The target is a retropepsin-like aspartic protease from Cyanophyceae: SCLRIRLSIVFETRLPWHDWQPNYHVKLKHRDIEMSTTMLVDSGAELSLISFKVGQDLGYALADAESKLLAETIGGRVEYVLRNVEMTIDEHSFIAAVAWLQTNTGGEQLLLGREVVFDKFNIEFRQADEQIIFTWRADN

The starting design is a 65-residue minibinder: MRNLIQEALNFARSVNVHVKYDADDRTFEVELKFGDETRVFRYRADGEPPLDEDDEEFLREVARD

Co-folded model of the target and the binder:
Amino acid sequence: SCLRIRLSIVFETRLPWHDWQPNYHVKLKHRDIEMSTTMLVDSGAELSLISFKVGQDLGYALADAESKLLAETIGGRVEYVLRNVEMTIDEHSFIAAVAWLQTNTGGEQLLLGREVVFDKFNIEFRQADEQIIFTWRADN
Amino acid sequence: MRNLIQEALNFARSVNVHVKYDADDRTFEVELKFGDETRVFRYRADGEPPLDEDDEEFLREVARD
């Protein structure tokens, strides 16, 4: 089967009267490499996604003979592999699986998708206030 | 199937939107305020909203404005 990457429920594109996008600060860590970035909170994405360059910067490498998976995007099919990354959102750190794109197309956003993340937080989008609120649910 | 709620959110100029996601039951609650009217839609994150005919007309009006 194929991973589908879809727009978030509150995703506001760059329309003339809407310029807010639900971006959120996320720290990504792999081994001894950390980076702070913003990711688009994308309820239409089953899985979080990082660009080819971000995965390289985090020190991931493709294993010999590792099978690649396919994702359907607005721009066509792209290949990805699964990686585990430590995410920190606000004060809460956890391990999440991400799709690491193998196609270096540039310009891709980093997407915060449903798997793991949406199980860890209640999430509130307040478009009029241009605010996103994550509330930790780790005792599940 | 098209998500009319998402279309309304993408194109509306005069709508006030408040969305809540509940991790325990994996559902969205979307509150739309348009003109004098407030409507609340509840649906699962991996599904589609169960919209009736009145809901669809409301969402089309929101998107056209």

The site centres on a target strand running through I123, F125 and Q127, whose backbone pairs with binder Y21, V19 and V17. The binder's first helix lies against the target stretch from S8 to H18, while binder D24 and R26 form salt bridges with target R137 and D119. Nothing here was measured in an experiment: all structures and effects on binding are computed predictions.

Each design is compared with the reference, meaning the best design so far, which begins as the starting sequence. Residues belong to the binder unless marked as the target's.

The first mutation, N10L, replaces an asparagine in the first helix that grazes target F11, E12, L15 and H18. The design ranks about the same, so the reference stays. Leucine finds no lasting partner, and the binder shifts, losing contacts with target S8, L15 and W17 at no evident net cost.

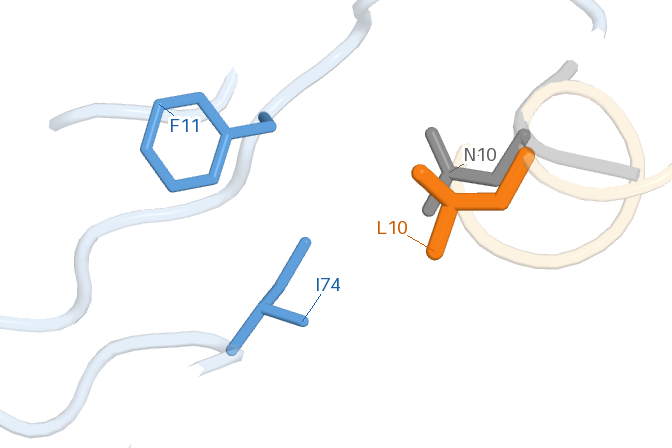
N10L near target F11 and I74, with the old binder overlaid on the new pose; the old side chain is gray, the new orange and the target blue. The close-ups each come from a single predicted structure, whose polar contacts are dashed; a bond that most other predictions lack is treated as absent in the text.

H18S shortens a residue on the pairing strand that rests against target E124 and hydrogen-bonds to it. Again the ranking hardly moves. Serine only brushes target E124 and F125, but the binder resettles with V17 against target V10 and Y21 against target R114, which may offset the loss.

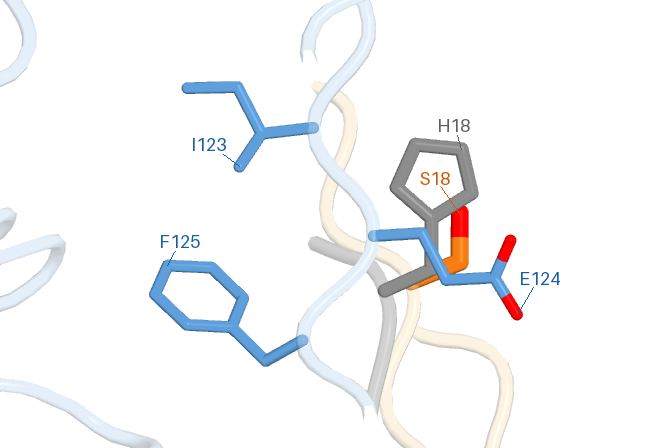
H18S beside target I123, E124 and F125, with the old binder overlaid on the new pose.

Y21I, A23N and Y43V come together. Y21 lies against target F118 and I123, A23 meets target D119 and N122, and Y43 touches target I9. This design ranks far worse. It has no reliable placement on the target, and any of the three mutations could contribute.

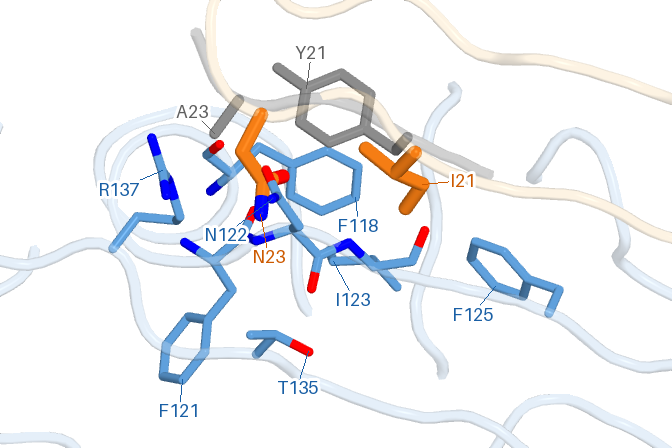
Y21I and A23N, overlaid on the reference pose near target F118, N122 and I123.

Next comes Y21I alone, removing the ring that meets target F118 and I123. It too ranks far worse, with no dependable pose. Isoleucine is hydrophobic and suits a strand, so the likely shortfall is the reach and flat surface of the aromatic ring.

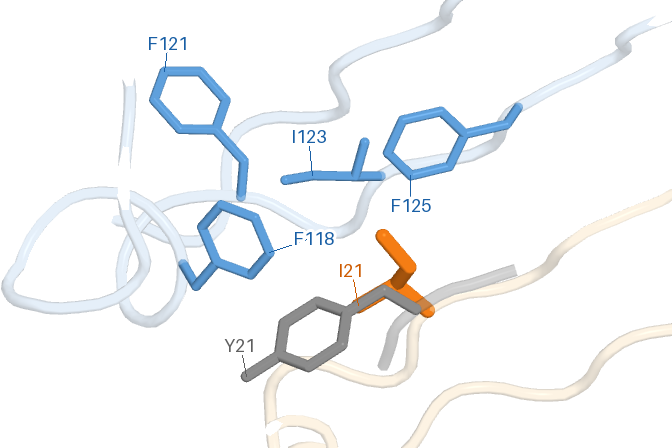
Y21I, overlaid on the reference pose among target F118, F121, I123 and F125.

V17A trims the strand residue beside target Q127, while Y43W enlarges the third-strand ring touching target I9. The pair ranks far worse, and its position is uncertain. Alanine may support the strand less well than valine, or tryptophan may crowd its neighbours; this design cannot separate the two.

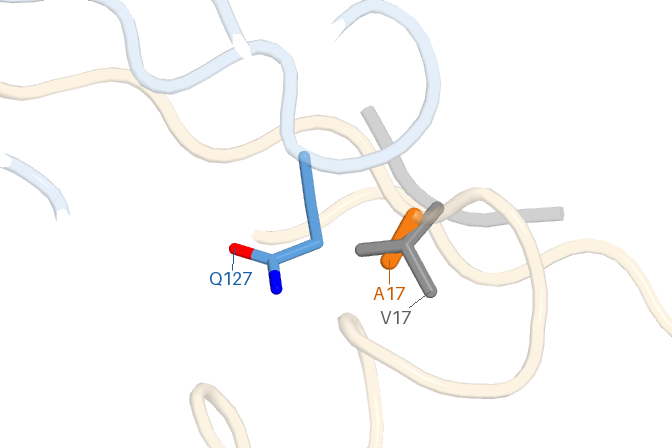
V17A beside target Q127.

The next design combines N16L, D24Q and F28Y. N16 skims target A128, D24 pairs with target R137, and F28, on the second strand, touches target I9 and S43. The result ranks far worse and gives no trustworthy pose. Losing a charge pair or burying a new hydroxyl could be costly, but neither is tested alone.

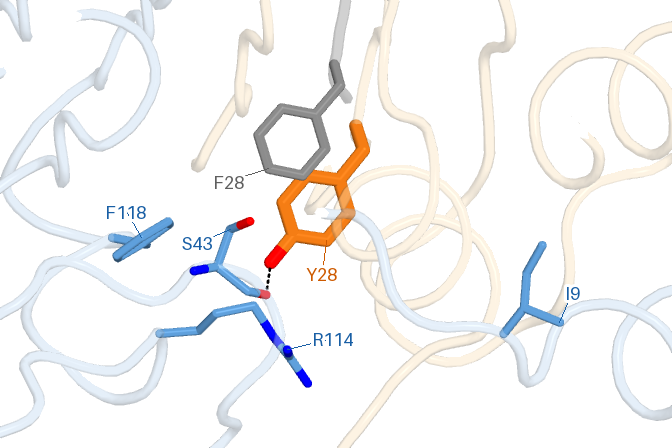
F28Y among target I9, S43, R114 and F118.

F11Y adds a hydroxyl to a first-helix residue that leans on target L15 and hydrogen-bonds through its backbone to target W17. It ranks better and becomes the reference. Y11 only grazes target R14, while V17 gains contact with target F11. Tyrosine may suit a partly exposed position, though the contacts do not clearly explain the gain.

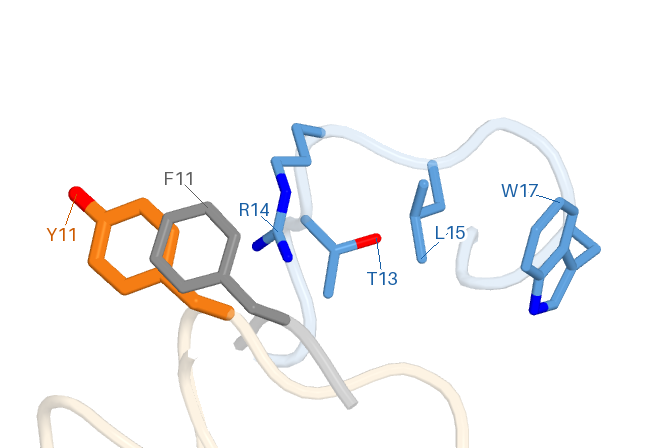
F11Y near target T13, R14, L15 and W17.

With Y11 carried forward, A12V enlarges the adjacent loop residue, whose backbone hydrogen-bonds to target H18. The design ranks worse and cannot be placed with confidence. Valine branches close to the backbone and may hinder the loop shape that presents this bond.

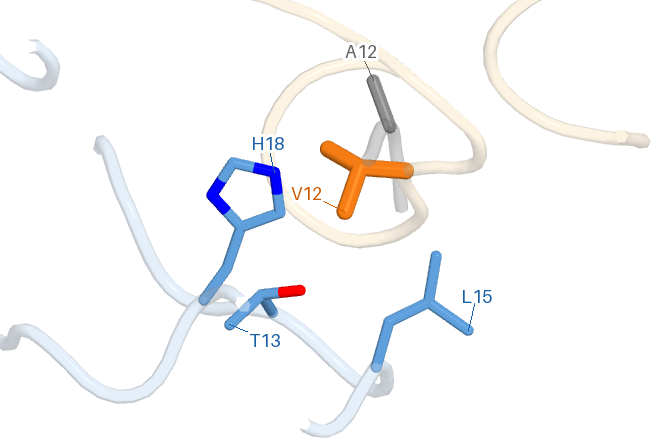
A12V near target T13, L15 and H18.

D24E lengthens the loop acid paired with target R137. The ranking is essentially unchanged, and D24 stays. Glutamate keeps the salt bridge, suggesting that these flexible partners can accommodate an extra methylene group.

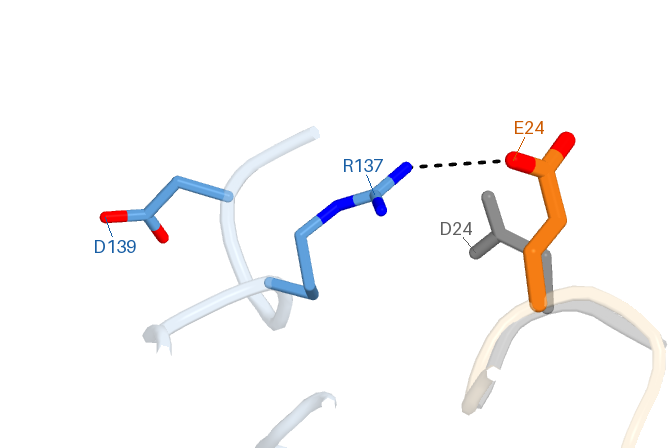
D24E beside target R137 and D139.

Y11Q, H18E and Y21Q replace three rings. In the reference, Y11 grazes target R14, H18 engages target E124 and R126, and Y21 lies against target F118 and I123, also hydrogen-bonding to the former's backbone. The design ranks far worse, without a settled pose. Losing Y21 fits the result for Y21I, and E18 may also repel target E124.

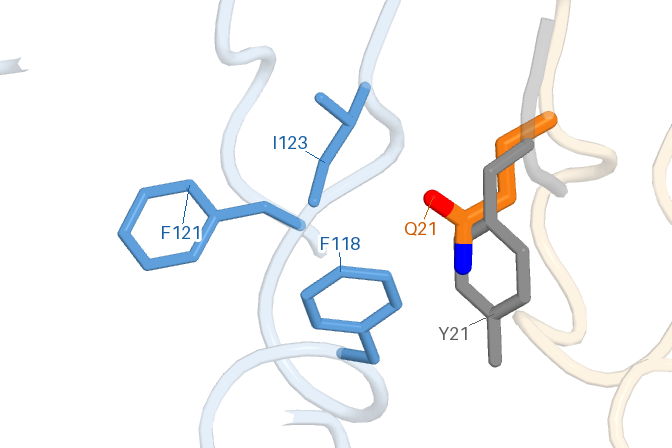
Y21Q, overlaid on the reference pose near target F118, F121 and I123.

K20E reverses a strand charge beside target E124, and A23G strips the methyl from a loop residue touching target D119 and bonded to target N122. Together they rank far worse, leaving the placement unresolved. Repulsion between acids and a floppier loop are both plausible causes.

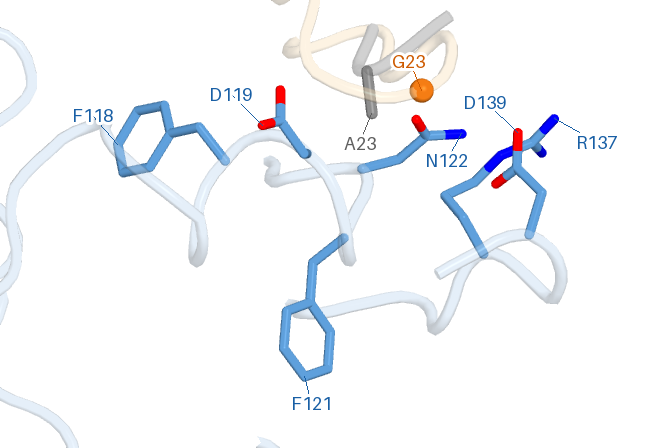
A23G, overlaid on the reference pose near target D119, N122 and R137.

Q6N shortens a helix residue that touches target S8 and I9 and bonds to the latter's backbone; D22E lengthens a strand residue just reaching target N122. This design ranks about level with the reference and is not kept. N6 still touches target I9 but loses the hydrogen bond, while E22 gains one to target N122, so the effects may cancel.

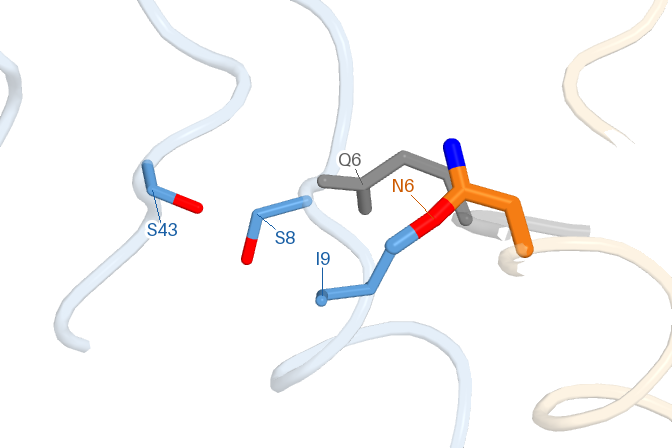
Q6N near target S8, I9 and S43.

I5A and N10L alter the first helix, and D65N alters the chain's end. Of the old residues, only N10 meets the target, brushing its L7, E12 and T13. The design ranks far better, and all three mutations enter the reference.

The binder shifts, seating L10 against target Q21 and P22 and bringing A5 just within reach of target S43. N3 now meets target S43 and G44, Q6 trades its contact with target S8 and bond to target I9 for target D42, and N65 stays free. N10L alone made little difference in the starting design, so perhaps the smaller A5, or the Y11 acquired since, lets the helix settle where leucine is useful.

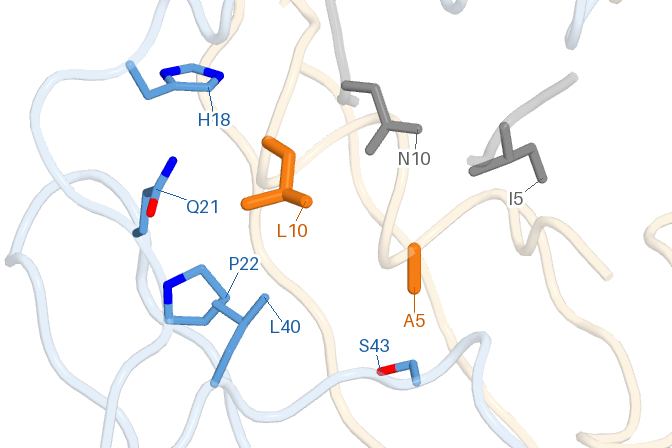
N10L and I5A near target Q21, P22 and S43, with the old binder overlaid on the new pose.

L10I, V15R and F28Y follow. L10 rests on target Q21 and P22, the loop backbone at V15 bonds to target Q127, and F28 touches target S43 and F118. The combination ranks far worse. Neither I10 nor R15 holds a steady contact, and the A12 bond to target H18 disappears, although Y28 gains one to the backbone of target S43. The losses probably outweigh that new bond.

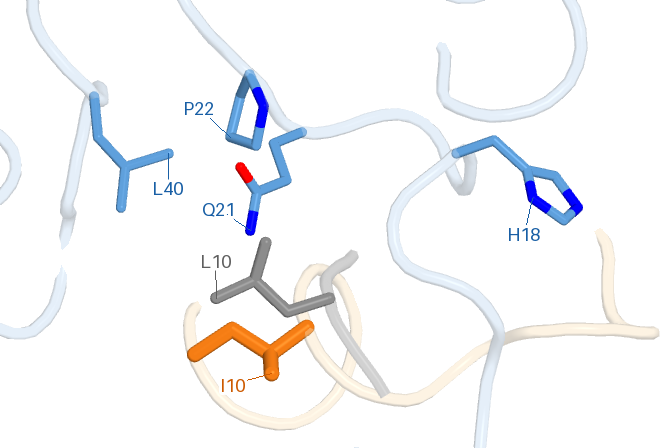
L10I near target H18, Q21, P22 and L40.

Y11E places an acid where tyrosine skims target L15, P16 and H18. Alongside it, H18F replaces the binder histidine that bonds to target E124 and touches target R126. This pair ranks far worse, with no credible pose. Phenylalanine cannot make that hydrogen bond, but H18S lost it harmlessly in the starting design, so the larger nonpolar ring or the charge at position 11 seems a likelier cause.

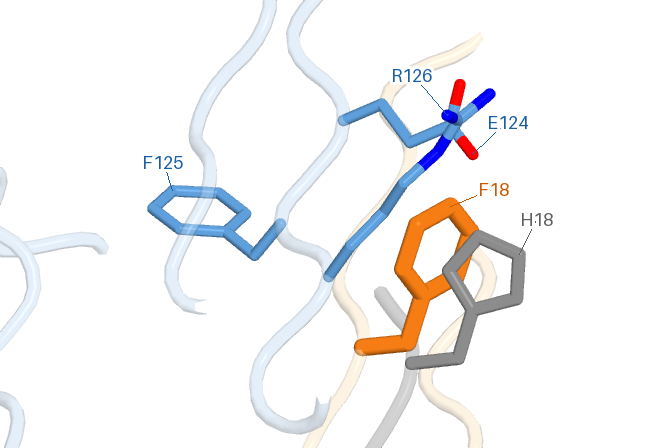
H18F, overlaid on the reference pose beside target E124, F125 and R126.

K20M, R26K and E48A change, respectively, a neighbour of target E124, the partner of target D119 and a loop residue with no regular contact. The design ranks much the same, and the reference stands. M20 still lies against target E124 and K26 preserves the salt bridge, which suggests that position 20 can do without its positive charge.

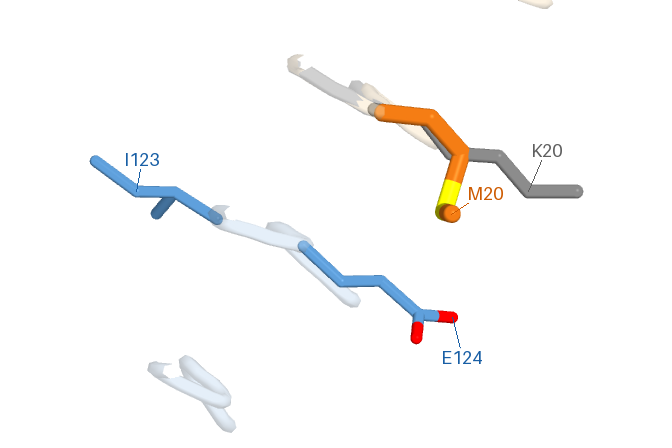
K20M beside target I123 and E124.

In the next design, D24K reverses the charge facing target R137, while R2H and R60E change residues without steady partners. There is no appreciable change in rank, and none is retained. K24 loses the salt bridge and grazes target N122, H2 brushes target R6 and S8, and E60 stays clear. The bridge therefore looks dispensable here, which casts doubt on D24Q as the cause of the earlier drop.

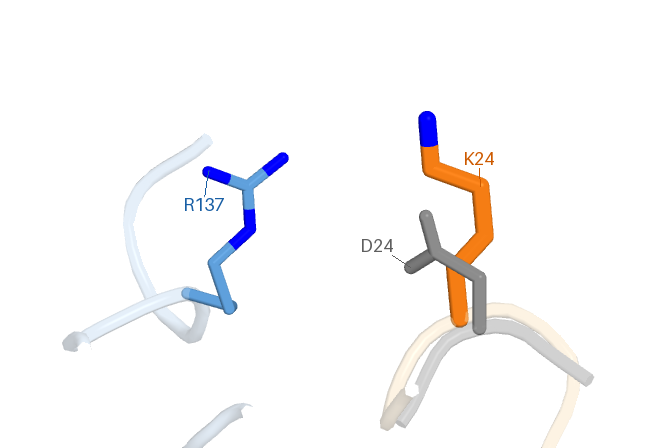
D24K beside target R137.

A23E adds a longer, acidic side chain where the backbone bonds to target N122, and F28V removes the ring against target S43 and F118. The design ranks far worse, and no clear pose emerges. Glutamate may be crowded or repelled near target D119, and valine may leave a hollow.

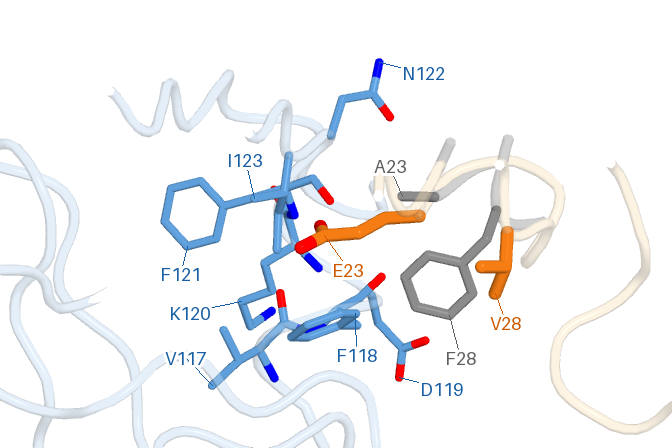
A23E and F28V, overlaid on the reference pose near target F118, D119 and N122.

R2V near the amino terminus and E56W in the second helix replace two charged residues that make no sustained target contact. This design ranks better and becomes the reference. V2 touches target L7, and W56 nestles among target L3, R6, L7 and V10, while E53 gains a salt bridge to target R6. Covering this largely hydrophobic helical face probably explains the gain, though neither mutation is tested alone.

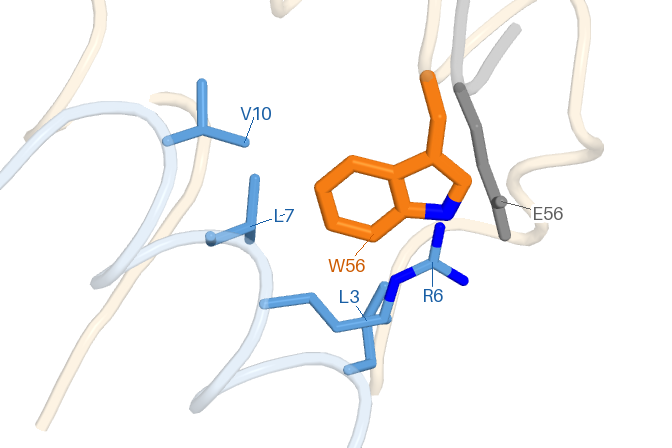
E56W among target L3, R6, L7 and V10.

That design is the best overall. It carries R2V, I5A, N10L, F11Y, E56W and D65N, ranks far better than the start and has a confidently predicted interface.

Its sequence is: MVNLAQEALLYARSVNVHVKYDADDRTFEVELKFGDETRVFRYRADGEPPLDEDDWEFLREVARN

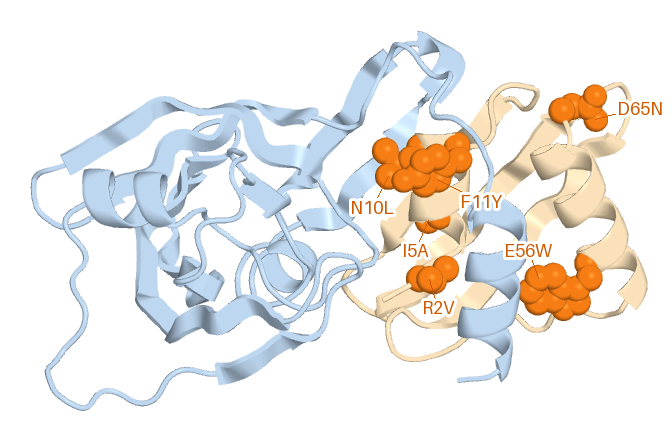
The whole final complex, with the target pale blue, the binder pale orange and side chains that differ from the start as orange spheres.

For this target, the predictions favor a binder strand that pairs through positions 17, 19 and 21 with target Q127, F125 and I123. The clearest side-chain preference is for tyrosine at 21, against target F118. The best-ranked designs also keep valine at 17, alanine at 23 and phenylalanine at 28, although these were only changed alongside other mutations. Around that strand, the predictions favor tyrosine at 11, a small residue at 12, and alanine at 5 combined with leucine at 10 near target P22. They also favor hydrophobic side chains at 2 and 56 against the target's amino-terminal helix.

The polar edge appears more forgiving, accepting serine at 18, methionine at 20, either charge at 24 and lysine at 26. The predictions argue against removing the ring at 21 or placing valine at 12. More tentatively, they discourage acids at 18, 20 or 23, close to the target's own E124 and D119.